# Designing a minibinder against a Mor transcription activator domain-containing protein

The target is the Mor transcription activator domain-containing protein from Crocosphaera watsonii.

Target sequence: MDIWDKVDFNLFPSTLQELACHVGEDGMRALARDYRGQRIYVPKSRLENHFLLNTLSKEALIDWSQAQGGLYFHVPLCKSVLDERRNSEIKEKRASGWSFCDLMSHFNLSRATLQLIVN

Starting binder sequence: NRPKTPEELALLAEIAPLWAELTRLQMKMPREGVKMSPEAFDALMKELHRVDDEYSAVYDKYEKASQ

In silico complex, binder last:
């Protein structure tokens, strides 16, 4: 399962939550996966072989094009979302018996940072 | 699902490079941490609009030819 499928919808930046109104939740998650940190040009029409179909369903791309064709959309980095998932994994591994030394090595984080996360 | 006519094939040959150009222009869109002047971004958007419009026009011709 893709990490983006595991993230709670409400944790995504508000601009991505709004985008889901046009491309659906699956489309929004796919765009975050494939284009995070980029600006995307939204095509105006004629979508049959468009490269965005590698990421979006035809229906999602049609809906997006209808709503925002000719504009651009900035896909945020989603750092807080990625940090929340990382921190959840840290808590799970700590509870399953991982030492702080193992966590520090695996996640490349300081002991102080890890102590803040697992509290 | 019939064989494509010579006109349809010629129009598909025009469509392919426009599609490739749209992809190439998208790859120039700023990523986080890359600075692009407002003037350069505006020029990129104008080129995207121009190629998008041309792609749509040729595709319209293809659809009419395929009817």
């Amino acid at each position: 399962m893709d990490i983006w499928d595991k993230v709670d919808f409400n944790l995504f930046p508000s601009t991505l939550q709004e985008l889901a109104c046009h491309v659906g939740e699956d489309g929004m998650r796919a765009l975050a996966r494939d284009y995070r940190g980029q600006r995307i040009y939204v095509p105006k029409s004629r979508l049959e072989n468009h490269f965005l179909l590698n990421t979006l369903s035809k229906e999602a791309l049609i809906d997006w094009s209808q709503a925002q064709g000719g504009l651009y959309f900035h896909v945020p980095l989603c750092k807080s979302v990625l940090d929340e998932r990382r921190n959840s994994e840290i808590k799970e591994k700590r509870a399953s018996g991982w030492s702080f030394c193992d966590l520090m090595s695996h996640f490349n984080l300081s002991r102080a940072t890890l102590q803040l996360i697992v509290n | 699902n019939r064989p494509k006519t010579p006109e349809e094939l010629a129009l598909l040959a025009e469509i392919a490079p426009l599609w490739a150009e749209l992809t190439r222009l998208q790859m120039k869109m700023p990523r986080e941490g890359v600075k692009m002047s407002p003037e350069a971004f505006d020029a990129l958007m104008k080129e995207l609009h121009r190629v998008d419009d041309e792609y749509s026009a040729v595709y319209d011709k293809y659809e009419k030819a395929s009817q």

All structures and binding effects described here are computed predictions, not measurements.

1. The first round tests D52M/E63T, which scores far below the starting design. In the binder's second helix, D52 hydrogen-bonds to target Y41 and the backbone of target K44, while E63 forms a salt bridge with target R46. The variant cannot be placed reliably on the target. Methionine cannot reproduce a carboxylate's hydrogen bonds, a plausible cause, though E63T may also contribute. The starting design remains the parent, the best design so far.

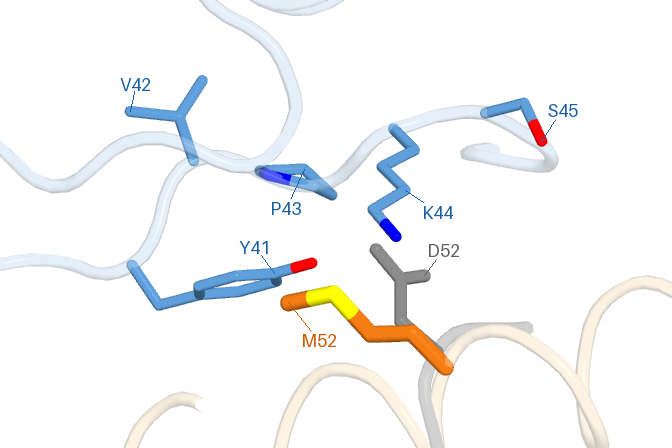
D52M near target Y41 and K44, overlaid on the parent's pose, with the old side chain gray, the new one orange and target residues blue. Each close-up shows one of several predicted models, with close polar atoms joined by dashes; the text counts only contacts that most of the models share.

2. L22I/P30I, in the first helix, outperforms the parent in silico. Binder P30 lies against target R39 and shares a backbone hydrogen bond with it, whereas I30 rests on target Y35 and F51, aromatic rings that suit a branched hydrocarbon. Binder L22 only grazes target F51, and I22 has no steady contact. Nearby, binder M27 replaces T23 against F51, and binder Q26 trades hydrogen bonds to the target backbone for one to target H50. Better hydrophobic packing is a likely explanation, although neither substitution is tested alone. Both carry forward into the new parent.

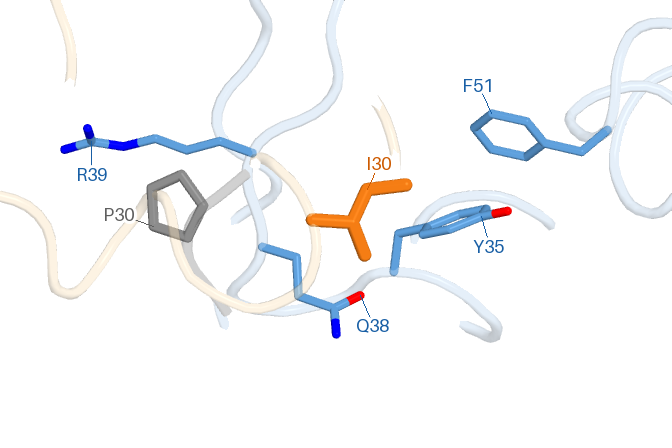
P30I with target Y35, R39 and F51, the old binder overlaid on the new pose.

3. M29Q/H49D brings a large predicted loss. Binder M29 lies along target R39, I40 and Y41, and binder H49 touches Y41 while hydrogen-bonding to the backbone of target G70. No dependable pose emerges for the variant. Placing an amide and a negative charge against these strands may bury polar groups without suitable partners.

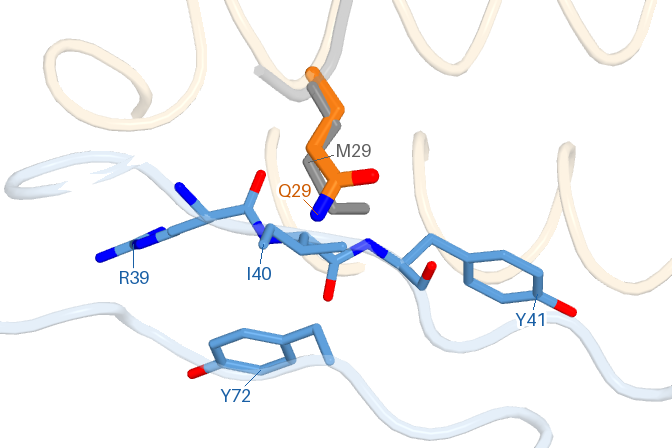
M29Q beside target R39, I40 and Y41, overlaid on the parent's pose.

4. I30T/D52Y is predicted to be strongly deleterious. Binder T30 still touches target Y35 and gains a backbone hydrogen bond with target R39, but lacks isoleucine's contact with target F51. Binder Y52 spreads over target Y41, P43, K44 and S45 and bonds to the S45 backbone, yet gives up aspartate's hydrogen bonds to Y41 and K44. Touching more residues apparently does not make up for the specific interactions lost.

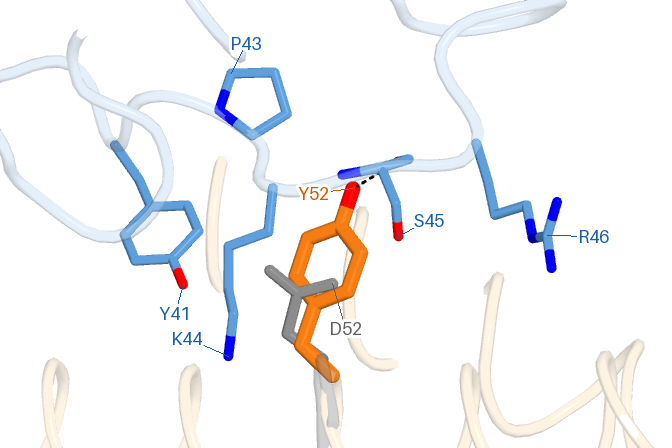
D52Y against target Y41, P43, K44 and S45.

5. With D52R/S56K, the design scores far below the parent. Binder D52 and S56 both hydrogen-bond to one target loop, at the K44 backbone and at S45 respectively. The variant's placement is uncertain, but this loop already carries the positive K44 and R46, so added positive charges probably bring repulsion as well as breaking those bonds.

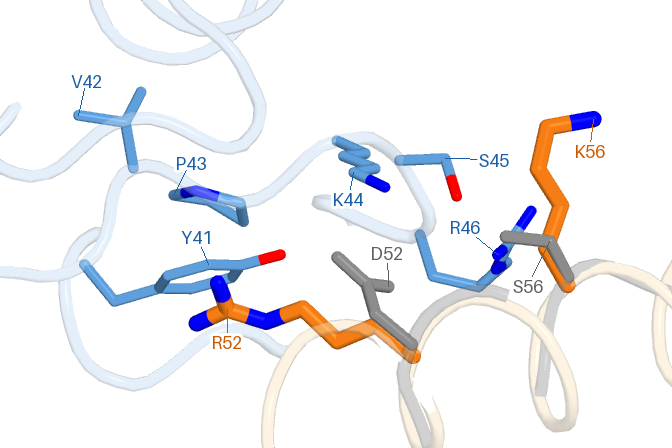
D52R/S56K near target K44, S45 and R46, overlaid on the parent's pose.

6. I30M/F41Y underperforms by a wide margin in silico. In the parent, binder I30 meets target Y35 and F51, and binder F41, in the second helix, meets target R39 and Y72. Both substitutions look mild, one exchanging a branched chain for a flexible one and the other adding a hydroxyl. Yet no reliable complex is predicted, and the contacts do not explain why.

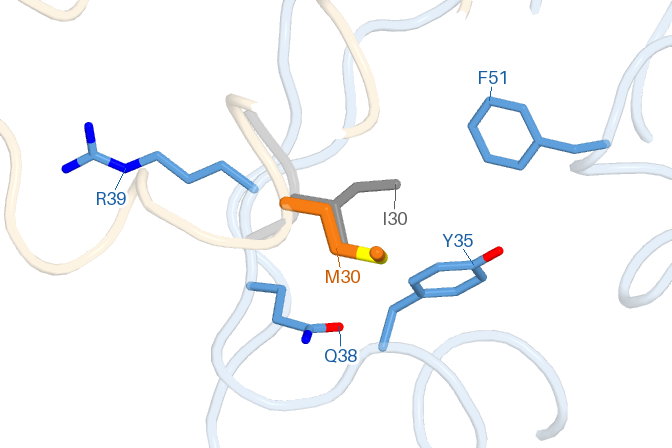
I30M beside target Y35 and F51, overlaid on the parent's pose.

7. Q26I/F41L is predicted to be roughly neutral. Binder I26 keeps glutamine's contacts with target Y41 and F51 but cannot hydrogen-bond to target H50. Binder L41 stays against target Y72 and lets go of target R39. Other contacts shift both ways: binder I22 reaches target L47, for example, while binder Y55 and Y59 leave target R46. Gains and losses may cancel, suggesting that neither the amide nor the ring is indispensable. The parent is retained.

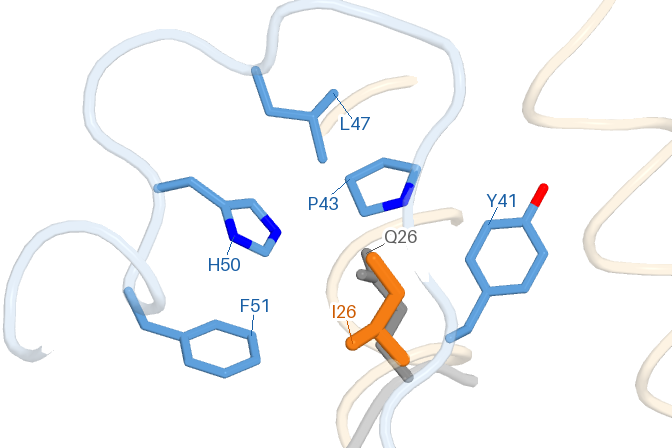
Q26I with target Y41, H50 and F51.

8. F41M/D52K gives a large predicted loss. The substitutions remove the binder's ring next to target R39 and Y72 and reverse the charge next to target K44, leaving no trustworthy pose. Since binder position 41 accepts leucine in round 7, suspicion falls mainly on the lysine, which cannot accept hydrogen bonds as aspartate does. Methionine's share remains unknown.

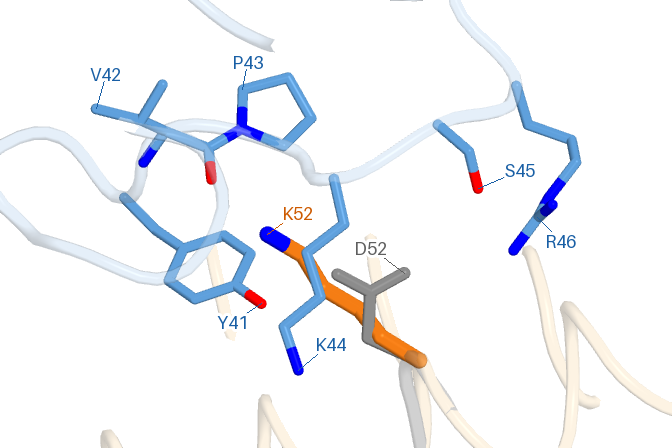
D52K near target Y41, K44 and R46, overlaid on the parent's pose.

9. L48H/S56E scores far below the parent. Binder L48 offers a nonpolar surface to target Y41, and binder S56 hydrogen-bonds to target S45. The variant's contacts cannot be assigned with confidence. Histidine may fit the tyrosine less well than leucine does, and an extra acid near the target's basic loop is evidently no guarantee of improvement.

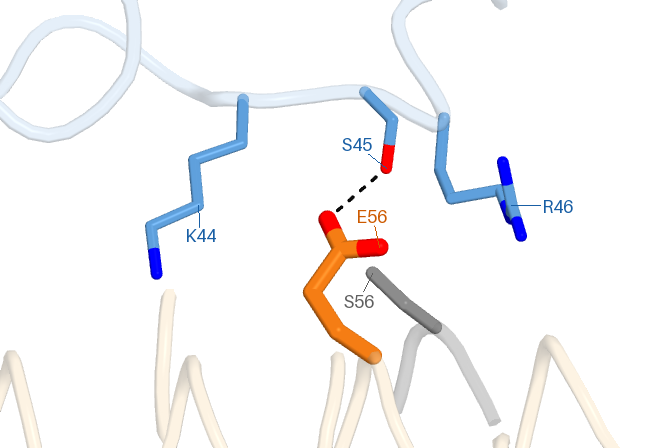
S56E beside target K44, S45 and R46.

10. For F41R/D52Y, the prediction is strongly deleterious. The binder adopts a different pose, in which its residue 41 moves from target R39 and Y72 to G37 and Q38, and its residue 52 from target Y41 and K44 to H50 and F51. The shift suggests that one or both original side chains help hold the second helix in place.

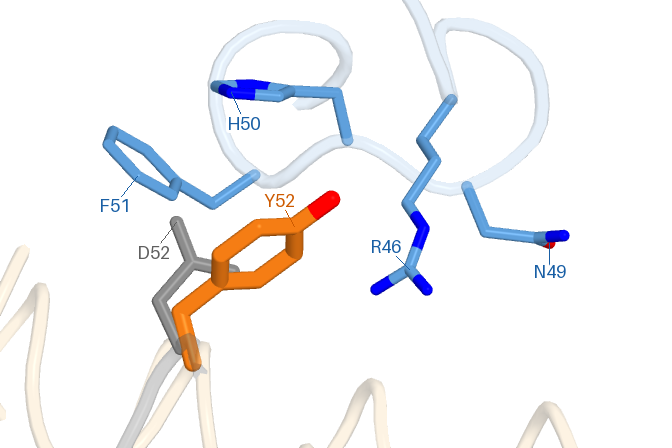
D52Y with target H50 and F51, the old binder overlaid on the new pose.

11. V34G/H49Y falls far short of the parent in silico. Binder V34 covers target Q38 and R39, while G34 scarcely reaches R39. Binder Y49 preserves histidine's hydrogen bond to the target G70 backbone, but leans on target K44 instead of Y41. Lost packing at either site could be responsible, and glycine may also loosen the first helix.

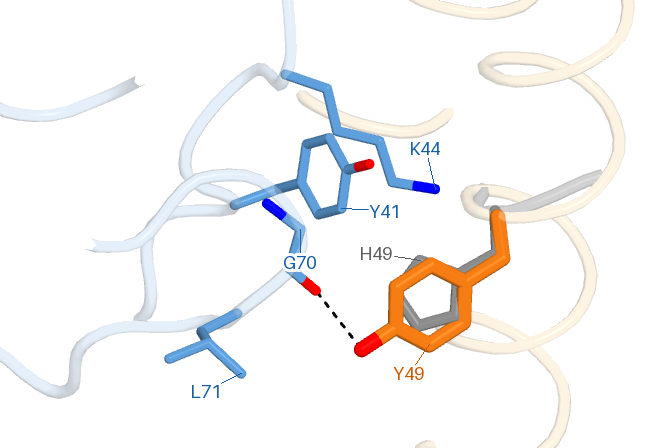
H49Y among target Y41, K44 and G70.

12. A large predicted loss follows I30T/L48W. Both substitutions alter nonpolar binder contacts, I30 with target Y35 and F51 and L48 with target Y41, and the variant has no well-defined placement. Threonine is smaller and more polar than isoleucine, while tryptophan may be too bulky. I30T also appears in round 4, but neither round isolates its effect.

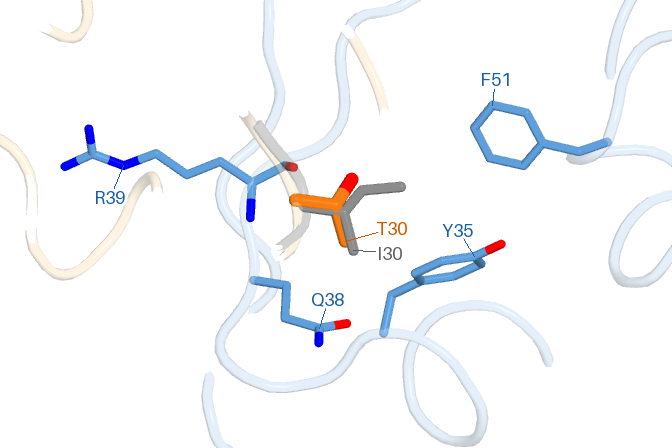
I30T near target Y35 and F51, overlaid on the parent's pose.

13. Q26E/D52E is predicted to be beneficial. Both binder glutamates form new salt bridges with target R46, one from each helix. Binder E26 retains the contacts with target Y41 and F51 and the hydrogen bond to target H50. Binder E52, one methylene longer than aspartate, keeps the bonds to target Y41 and the K44 backbone and adds bonds to the side chain and backbone of target S45, as binder S56 loses its own. The gain plausibly comes from surrounding R46 with complementary charge. The pair shares the credit and carries forward into the new parent.

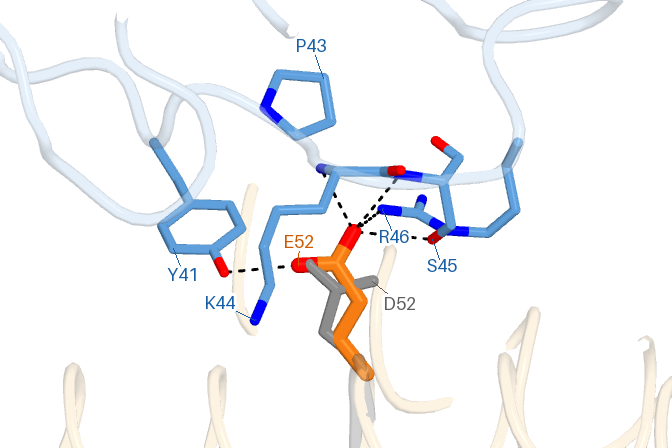
D52E with target Y41, K44, S45 and R46.

14. E52K/S56D scores far below this parent. Lysine removes the binder carboxylate that ties together target Y41, K44, S45 and R46, and no convincing pose remains. Binder S56 only brushes target S45 in the parent, and an acid there does not rescue the variant. The location of the negative charge seems to matter.

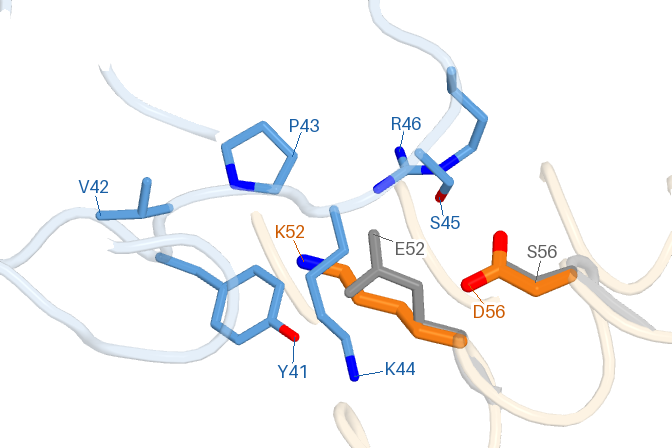
E52K/S56D near target Y41, S45 and R46, overlaid on the parent's pose.

15. M45L/H49L scores about level with the parent. Binder L45 keeps methionine's contacts with target Y41 and Y72 but no longer reaches target L71. Binder L49 sits against target Y41 and G70, without histidine's hydrogen bond to the G70 backbone. Nonpolar coverage of Y41 may therefore matter more here than that bond. Neither substitution is kept.

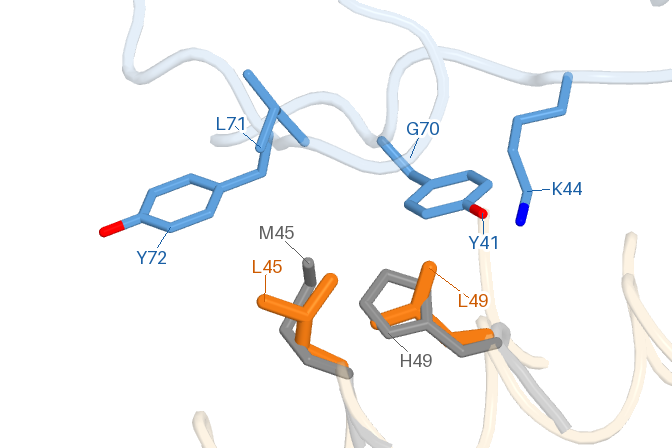
M45L/H49L against target Y41, G70, L71 and Y72.

16. E26D/E52Q underperforms heavily in silico. Both parent glutamates pair with target R46, and the variant cannot be positioned with confidence. Binder D26 keeps the charge but shortens the reach, while binder Q52 keeps the length but drops the charge. Together, these conservative-looking substitutions may undo both salt bridges.

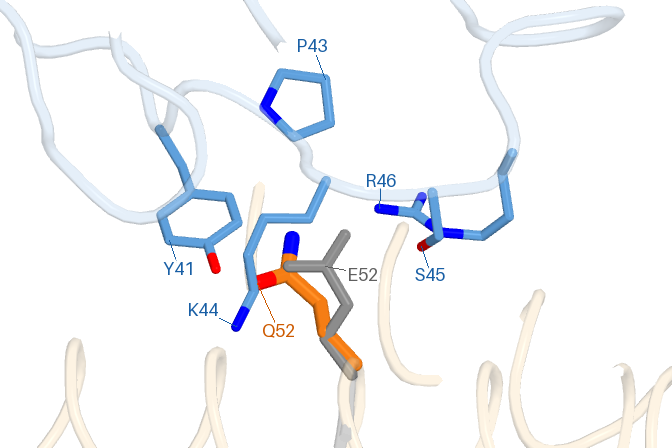
E52Q beside target Y41, S45 and R46, overlaid on the parent's pose.

The best design comes from round 13 and carries L22I/Q26E/P30I/D52E. It scores far above the starting design, and its interface is predicted with confidence.

Final binder sequence: NRPKTPEELALLAEIAPLWAEITRLEMKMIREGVKMSPEAFDALMKELHRVEDEYSAVYDKYEKASQ

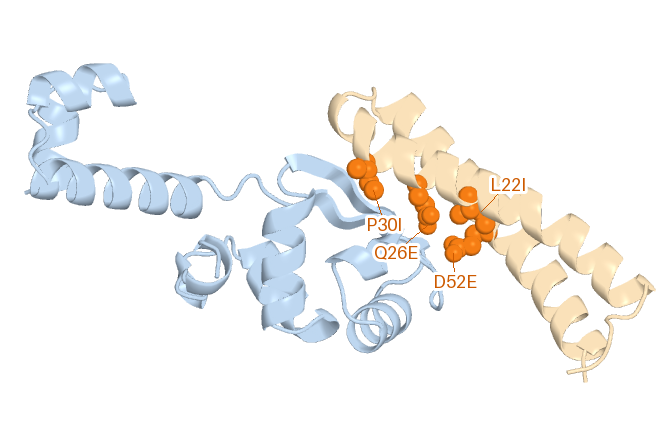
The whole final complex, with the target pale blue, the binder pale orange and side chains that differ from the start as orange spheres.

The predictions favor a binder that brings carboxylates to the target's basic loop and nonpolar side chains to its aromatic residues. Glutamates at binder positions 26 and 52 both engage target R46, with E52 also hydrogen-bonding to target Y41, K44 and S45. Binder D53 pairs with K44, and binder W19, I22 and Y55 lie around R46.

For the aromatic surface, the favored arrangement has binder I30 against target Y35 and F51, binder M29, M45, L48 and H49 around target Y41, and binder F41 against target Y72. Binder V34 covers target Q38 and R39. In the combinations tested, the binder tolerates leucine at 41, 45 and 49 and isoleucine at 26.

The clearest thing to avoid is losing the acid at binder position 52: every variant without it shows a large predicted loss, though always alongside another substitution. With the same caveat, the predictions disfavor more polar residues at 29, 30 and 48, methionine at 30, tryptophan at 48, aspartate or tyrosine at 49, and glycine at 34.